# Substitutions in a minibinder against a Devosia DUF551 protein

Target, a DUF551 domain-containing protein from Devosia sp. MC521: MTDLRDIERLVNSADQWEPPTEAELAAAPLLEGWALIKDADDEDDLPVVMGIITGHPIVPDGTIHFGAECFAMDPDWTWIMTMARLYRLGEPIWANPGEVYGNDD

Starting minibinder, 91 residues: PIYFDEVSFINPPNPDNLIPYRRFVIRLKRAIRKANNLSEDVEEEIEEAFEELLEELAEELDKEGVEISGTLIEFEDGNLRITIYPHPKKQ

Predicted starting complex, target first:
Amino acid sequence: MTDLRDIERLVNSADQWEPPTEAELAAAPLLEGWALIKDADDEDDLPVVMGIITGHPIVPDGTIHFGAECFAMDPDWTWIMTMARLYRLGEPIWANPGEVYGNDD
Amino acid sequence: PIYFDEVSFINPPNPDNLIPYRRFVIRLKRAIRKANNLSEDVEEEIEEAFEELLEELAEELDKEGVEISGTLIEFEDGNLRITIYPHPKKQ
């Protein structure tokens, strides 16, 4: 499947990348109760987004889903671009939605 | 190198407790990074790590009355995708 990982590598070769269009957002799956997670012991680790997904092309609605590593996020927290695909974001799981959460051990 | 793609837990019986799933994914990301840096057979190393992490996840889920009824691990063009099916234990 051609995905954002291929596009992301091309975008990282350029100085800028474009935010998603309205059509792209309308087609994107939605993550509810989302949070960002990463390995807290590795500063170079990019976070991944997690949540309950709706509208994914393959997995059923209501799946606990973890996306690929994130490289761009809407300043108002309504969407996130990952190396795999664009996701829309609903309500976050935490009071501080932009905070990245780390290891449990 | 193998890139972390998507990981999905289908029809989870207790979606309010995400800690075991989060822990699995963080540890998986570490295993992938280690395998990419140190191993000649990266996919085999990741599969071995996946099996160990799955046992740990299964133990954590067992404490909540949840078992794993199926798993799928796929490598496609260097992209790792994992699907896991947690189910309530019959009691």
């Amino acid at each position: 499947m051609t995905d954002l990982r291929d596009i992301e590598r091309l975008v990282n070769s350029a100085d800028q990348w474009e935010p998603p269009t309205e059509a792209e957002l309308a087609a994107a799956p939605l993550l509810e109760g989302w949070a960002l997670i990463k390995d807290a012991d590795d500063e170079d680790d990019l976070p991944v987004v997690m949540g309950i997904i709706t509208g994914h092309p393959i997995v059923p609605d209501g799946t606990i889903h973890f996306g690929a590593e994130c490289f761009a996020m809407d300043p108002d927290w309504t969407w996130i671009m990952t190396m795999a695909r664009l996701y829309r974001l609903g309500e976050p799981i935490w009071a501080n939605p932009g905070e990245v959460y780390g290891n449990d051990d | 190198p193998i890139y972390f793609d998507e990981v999905s837990f289908i029809n989870p019986p207790n979606p309010d407790n995400l800690i075991p799933y989060r822990r699995f994914v963080i540890r998986l990301k570490r295993a992938i990074r280690k395998a990419n840096n140190l191993s000649e057979d990266v996919e085999e190393e990741i599969e071995e790590a996946f099996e160990e992490l799955l046992e740990e996840l299964a133990e954590e889920l067992d404490k909540e009355g949840v078992e794993i009824s199926g798993t799928l691990i796929e490598f496609e063009d260097g992209n790792l995708r994992i699907t896991i099916y947690p189910h309530p234990k019959k009691q």

The site had three parts. The binder's first strand paired with target I64 and F66, its side chains reaching target H56, V59, P60, H65 and R85. The binder's first helix covered a hydrophobic patch formed by target I37, V48, M50, I64 and F66. Further along, that helix faced acidic target loops carrying D39, D42, D45 and E69.

All structures and binding effects described here were computed, and none was measured. Each candidate was compared with its parent, the best design up to that point.

## 1. S8P/F9M

The short version for S8P/F9M was likely much worse binding. In the parent's first strand, S8 hydrogen-bonded to target H65, while F9 paired with the backbone of target I64 and lay against I64 and F66. The candidate could not be placed reliably on the target. Proline lacks an amide hydrogen and may have distorted the strand, although losing the phenyl ring could also have mattered.

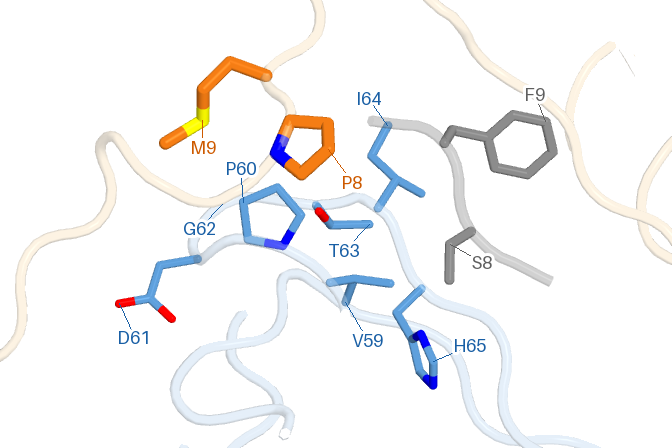
S8P/F9M laid onto the parent's pose near target T63, I64 and H65, with old side chains gray, new ones orange and target residues blue. Only one of the repeated predictions is pictured each time, with dashes for its possible hydrogen bonds; only those that persist from model to model count as bonds in the text.

## 2. E6Q/S8W/N79Q

Bearing E6Q/S8W/N79Q, the binder was predicted to bind less strongly. Strand residue E6 had hydrogen-bonded to target H56, H65 and Y87 and formed a salt bridge with R85, whereas neutral Q6 only grazed the target. W8 kept the bond to target H65 and spread over H56, I58, V59 and T63, apparently without compensating. Binder position 79 lost only marginal contact.

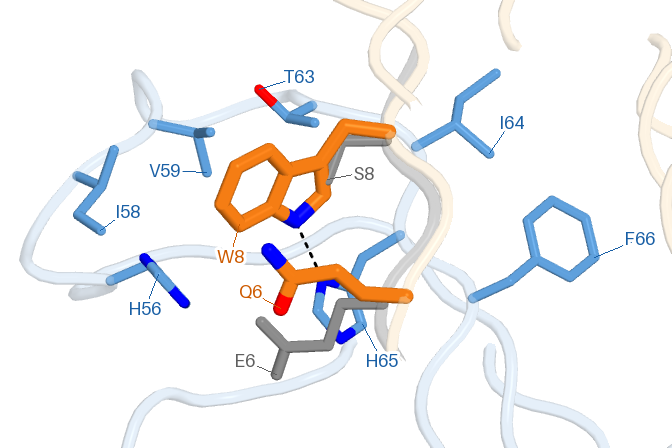
S8W and E6Q near target H56, I58, V59 and H65.

## 3. R22Y/E76D

The interaction made by R22Y/E76D was predicted to keep about the parent's strength. Helix residue R22 had rested on target I37 and M50 and formed a salt bridge with D104. Y22 instead met target M50, F66 and Y101, hydrogen-bonding to the last, plausibly an even trade. Binder position 76 stayed off the interface, and the parent was retained.

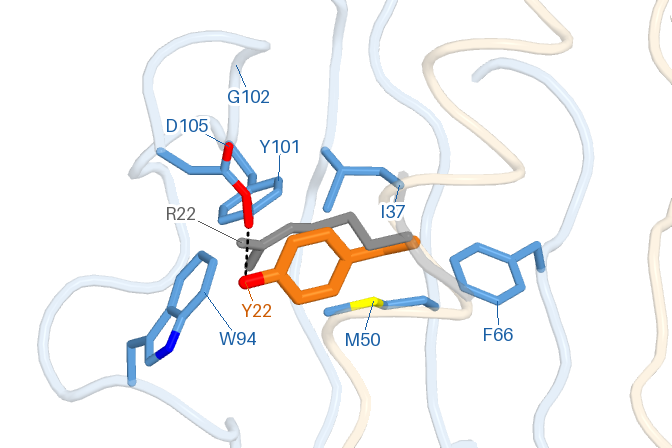
R22Y near target I37, M50, F66 and Y101.

## 4. E6G/L18M

For E6G/L18M, the likely result was worse binding. Glycine removed the polar network of binder E6, although neighboring D5 took up a salt bridge with target R85. In the helix, M18 exchanged target M50 for F66, and binder F9 and Y21 lost side-chain contact with target I64. Either substitution could have been responsible.

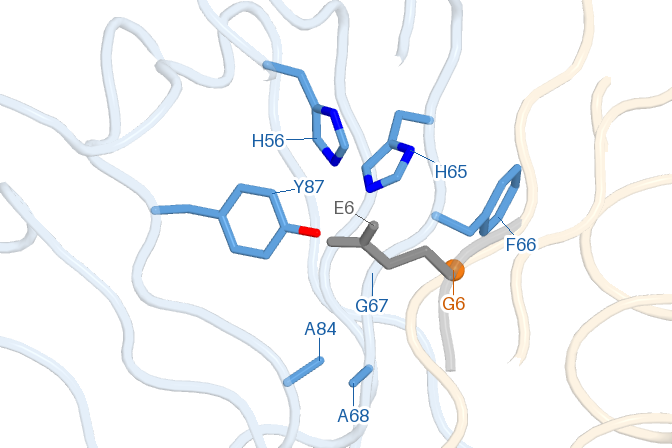
E6G near target H56, H65, A84 and Y87.

## 5. V25L/K29E

With V25L/K29E, the binder was expected to bind far less strongly. Helix residue L25 kept valine's contact with target F66 and added I37. E29, however, lost lysine's salt bridges to target D45 and E69 and its hydrogen bond to the L46 backbone. Repulsion among carboxylates was the probable cause, though the substitutions were not separated.

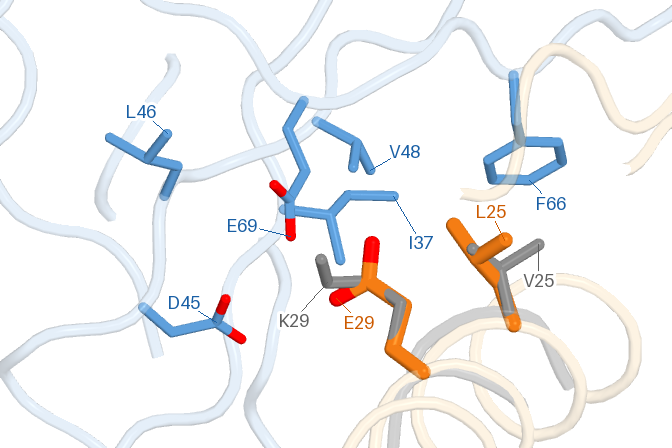
K29E and V25L near target D45, L46, F66 and E69.

## 6. R30Y/N79Y

The R30Y/N79Y interaction was computed to be about as strong as the parent's, and neither substitution was kept. Y30, in the helix, gave up arginine's salt bridge with target D39, while Y79, in the third strand, gained contact with target A84. Either that bridge contributed little or the changes offset each other.

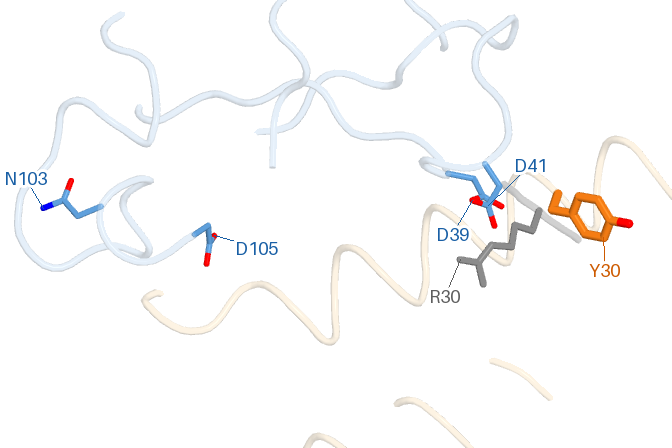
R30Y near target D39, D41 and N103.

## 7. V7I/I10M

In short, V7I/I10M likely made binding much worse. Strand residue I7 preserved the backbone pairing with target F66. I10 had fitted against target V59, P60 and T63, but M10 reached only P60. Flexible methionine may have suited this surface less well than a β-branched residue, though the contacts did not fully explain so large a decline.

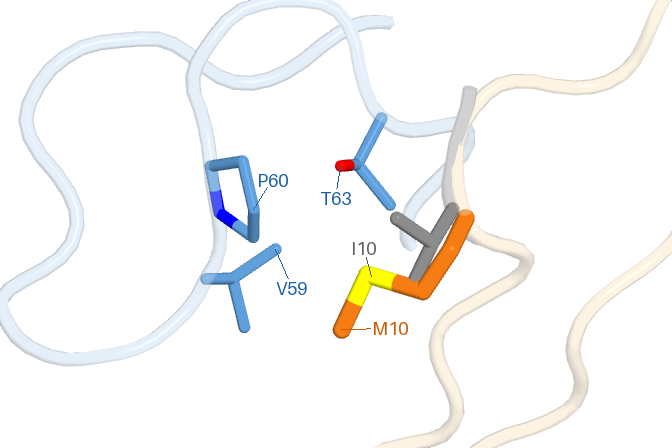
I10M near target V59, P60 and T63.

## 8. P12L/L18I

Carrying P12L/L18I, the binder was modelled as binding less strongly. Loop residue L12 touched target I64, as proline had. In the helix, I18 kept target M50 but lost I64, which binder Y21 also left. Moving the side-chain branch closer to the backbone may have loosened this hydrophobic cluster.

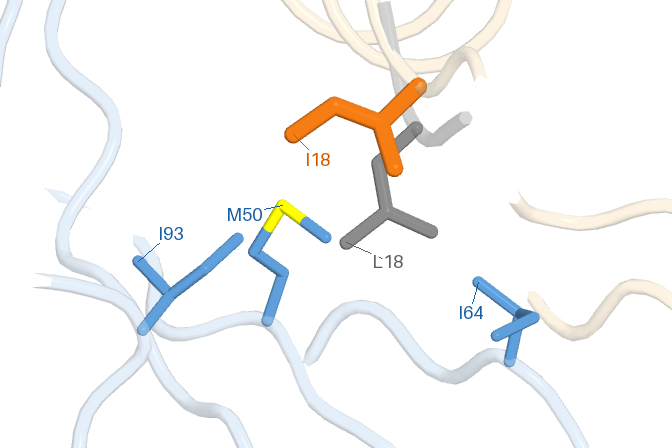
L18I near target M50, I64 and I93.

## 9. S8T/L18I/R33N

The S8T/L18I/R33N interaction was predicted to lose strength against the parent. T8 kept the hydrogen bond to target H65 and added V59, while I18 again lost target I64, this time gaining Y101. Further along the helix, short, neutral N33 could not replace arginine's salt bridges with target D42 and D45. Both helix substitutions were plausible causes.

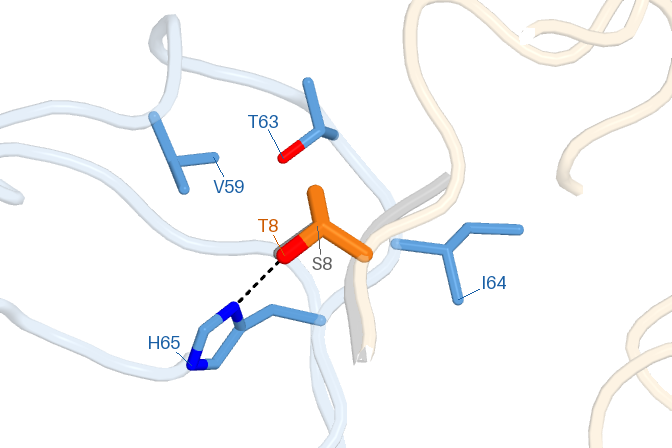
S8T near target V59, T63 and H65.

## 10. S8T/F9W/R22Q

The forecast for S8T/F9W/R22Q was much worse binding. T8 still bonded to target H65, W9 retained phenylalanine's partners, and Q22 stayed on the hydrophobic patch without the salt bridge to target D104. The binder shifted, however, with I10 leaving target V59 and L18 leaving target I64. Tryptophan's bulk may have displaced it, since R22Y had given up the same bridge without evident cost.

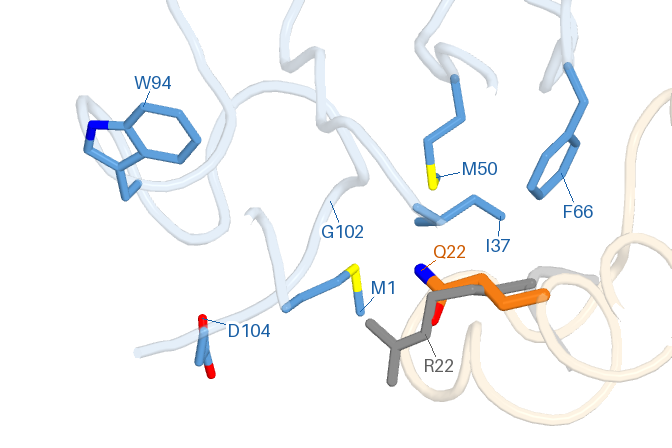
R22Q near target I37, M50, F66 and D104.

## 11. I10L/P12K

Bearing I10L/P12K, the binder was expected to bind less strongly. Strand residue L10 kept target P60 and T63 but, like methionine, missed V59. K12 only brushed target I64, which proline had covered, and binder Y21 lost I64 too. A long, charged side chain probably suited this nonpolar spot poorly.

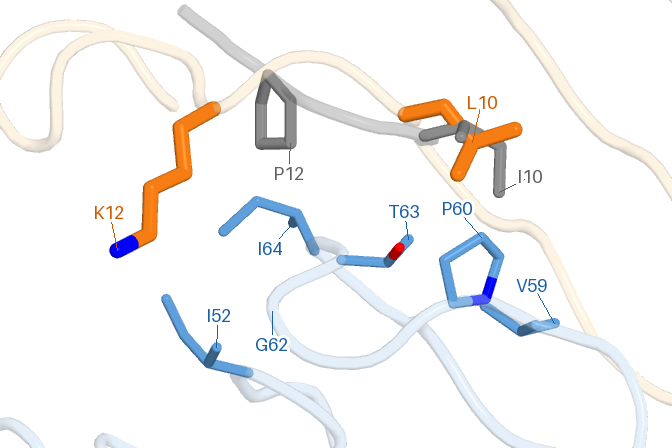
I10L and P12K near target V59, P60, T63 and I64.

## 12. K29R/D41N

The interaction made by K29R/D41N was predicted to gain strength, and this candidate became the parent. R29 kept lysine's salt bridge with target E69, hydrogen bond to the L46 backbone and contact with V48, though not the bridge to D45. Its broad guanidinium group may have fitted this acidic pocket better. Binder loop position 41 made no lasting contact, but removing its negative charge could have helped against an acidic target. The contacts alone did not explain the gain.

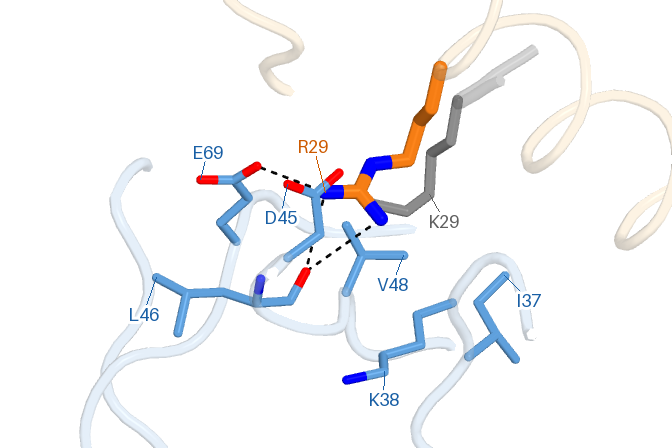
K29R near target D45, L46, V48 and E69.

## 13. P15L/L18Y

The short version for P15L/L18Y was likely much worse binding. Loop residue L15 lost proline's faint contact with target I64, and Y18 kept target I64 but lost M50. Binder F9 and I10 also lost side-chain contacts with target I64 and V59, respectively. A larger ring at 18, or a less rigid loop, may have unsettled the adjoining strand.

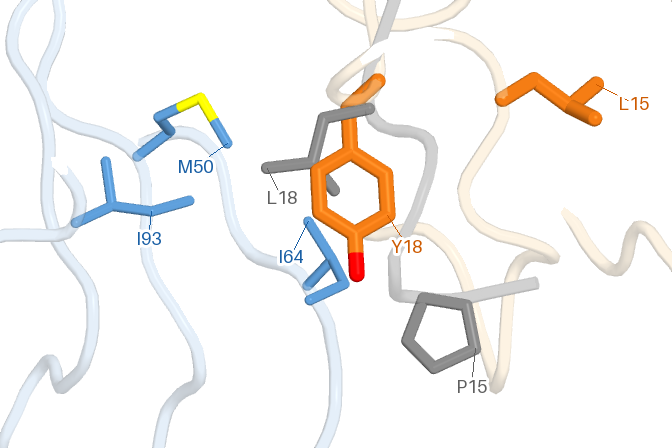
L18Y and P15L near target M50, I64 and I93.

## 14. D5E/P12V/R33K

With D5E/P12V/R33K, the binder was predicted to bind more strongly, and all three substitutions were carried forward. Loop residue E5 kept the backbone bond to target A68, and its longer side chain met A84 and formed a salt bridge with R85. V12 still covered target I64, while K33 kept salt bridges to target D42 and D45 but lost one to D39. Binder E6 gave up hydrogen bonds to target H65 and Y87, suggesting these were dispensable. The new E5 contacts offered a plausible, though not isolated, explanation.

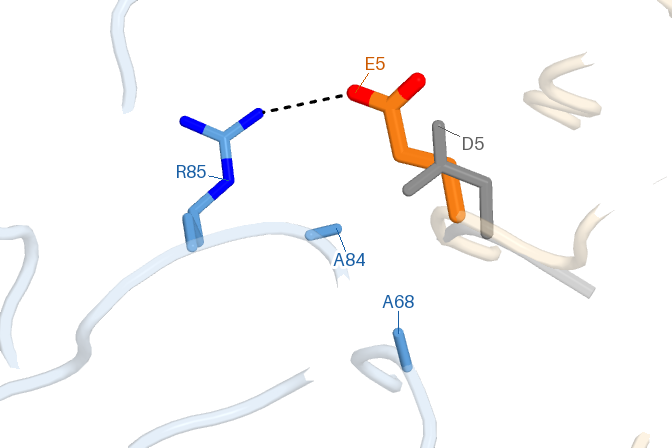
D5E near target A68, A84 and R85.

## 15. D16M/I26Y

The D16M/I26Y interaction was computed to be weaker than the parent's. Loop residue D16 had only skimmed target V100 and Y101, and M16 made no lasting contact. Helix residue I26 had nestled against target I37, K38 and D39, whereas Y26 met only D39. The compact aliphatic side chain probably fitted better.

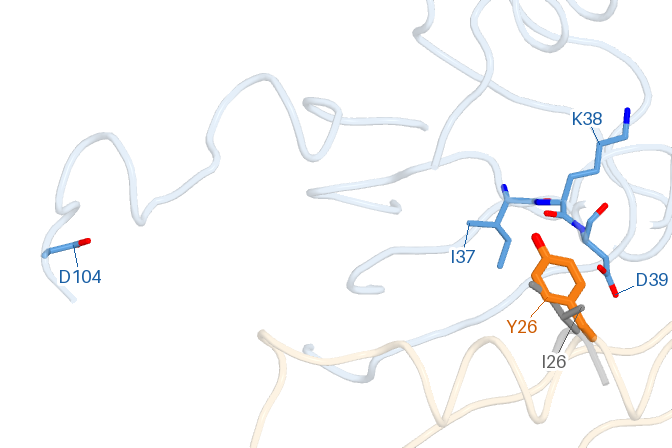
I26Y near target I37, K38 and D39.

## 16. P15L/L18F

For P15L/L18F, much worse binding was likely. L15 gained contact with target I64, and F18 kept I64 while exchanging target Y101 for M50. Farther away, binder E5 lost its hold on target A84 and R85. Both candidates with an aromatic residue at 18 also carried P15L, so crowding could not be distinguished from loss of the proline.

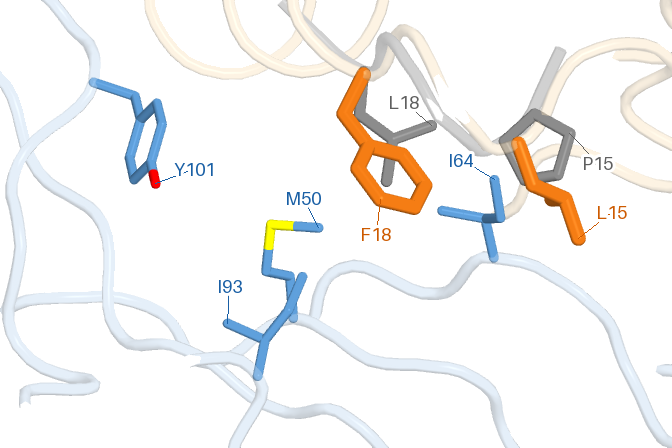
L18F and P15L near target M50, I64 and Y101.

## 17. V7I/Y21F/R22F

Carrying V7I/Y21F/R22F, the binder was expected to bind less strongly. I7 and F21 preserved their contacts with target F66. F22 retained only target I37, losing M50 and F66, and binder R30 lost a salt bridge with target D41. Tyrosine had been tolerated at 22 in an earlier parent, so reduced coverage was a likelier cause than the ring itself. V7I could also have contributed.

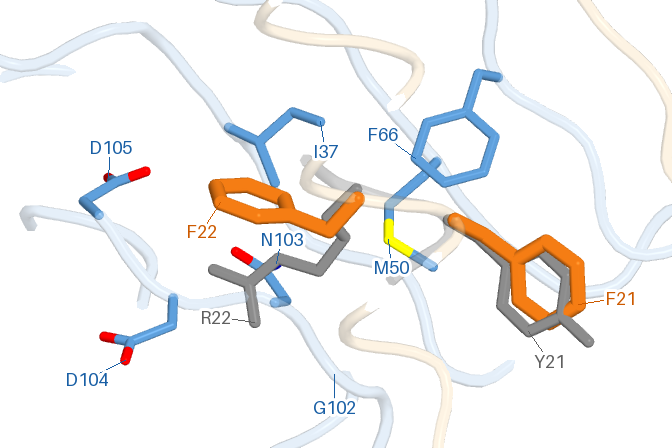
R22F and Y21F near target I37, M50 and F66.

## 18. V12F/D16N

The interaction made by V12F/D16N was predicted to lose strength. Loop residue F12 still touched target I64, and N16 remained peripheral, near target V100. Binder L18 lost target I64 and binder F4 lost target A68, suggesting that the larger ring at 12 crowded the interface.

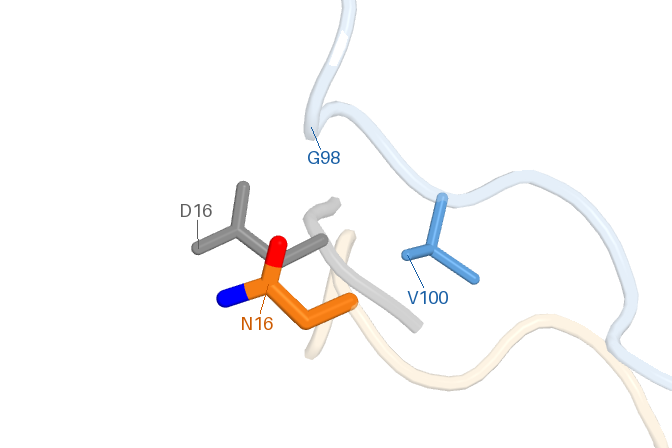
D16N near target G98 and V100.

## The resulting design

The best design was candidate 14, which carried D5E/P12V/K29R/R33K/D41N. It was predicted to bind far better than the starting minibinder, with a confidently modelled interface.

Final sequence: PIYFEEVSFINVPNPDNLIPYRRFVIRLRRAIKKANNLSENVEEEIEEAFEELLEELAEELDKEGVEISGTLIEFEDGNLRITIYPHPKKQ

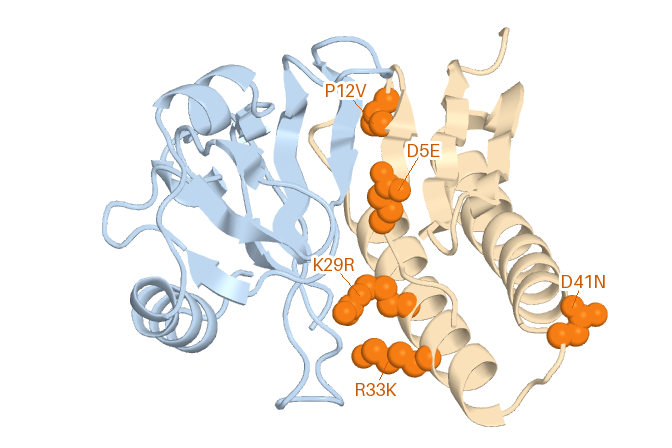
The final complex, with the target pale blue, the binder pale orange and side chains that differ from the start as orange spheres.

## What the predictions favored

Every candidate combined substitutions, so these preferences were inferred. The predictions favored an intact binder strand, with V7 and F9 paired to target F66 and I64, a small hydrogen-bonding S8 beside target H65, and β-branched I10 against target V59 and P60. They also favored glutamates at binder positions 5 and 6, facing target R85.

The target's hydrophobic patch appeared to reward fit over bulk: valine or proline at binder position 12, leucine at 18 and isoleucine at 26, with F9, Y21 and V25 around target F66. Binder position 22 accepted arginine or tyrosine. The acidic target loops favored positive charge, with arginine at binder position 29 and lysine or arginine at 33, while R30 seemed less important.

The changes to avoid, on these predictions, were proline within the strand, replacement of binder F9, I10 or L18, loss of P15, large side chains at 12 or 26, an acid at 29, and loss of charge at 6 or 33.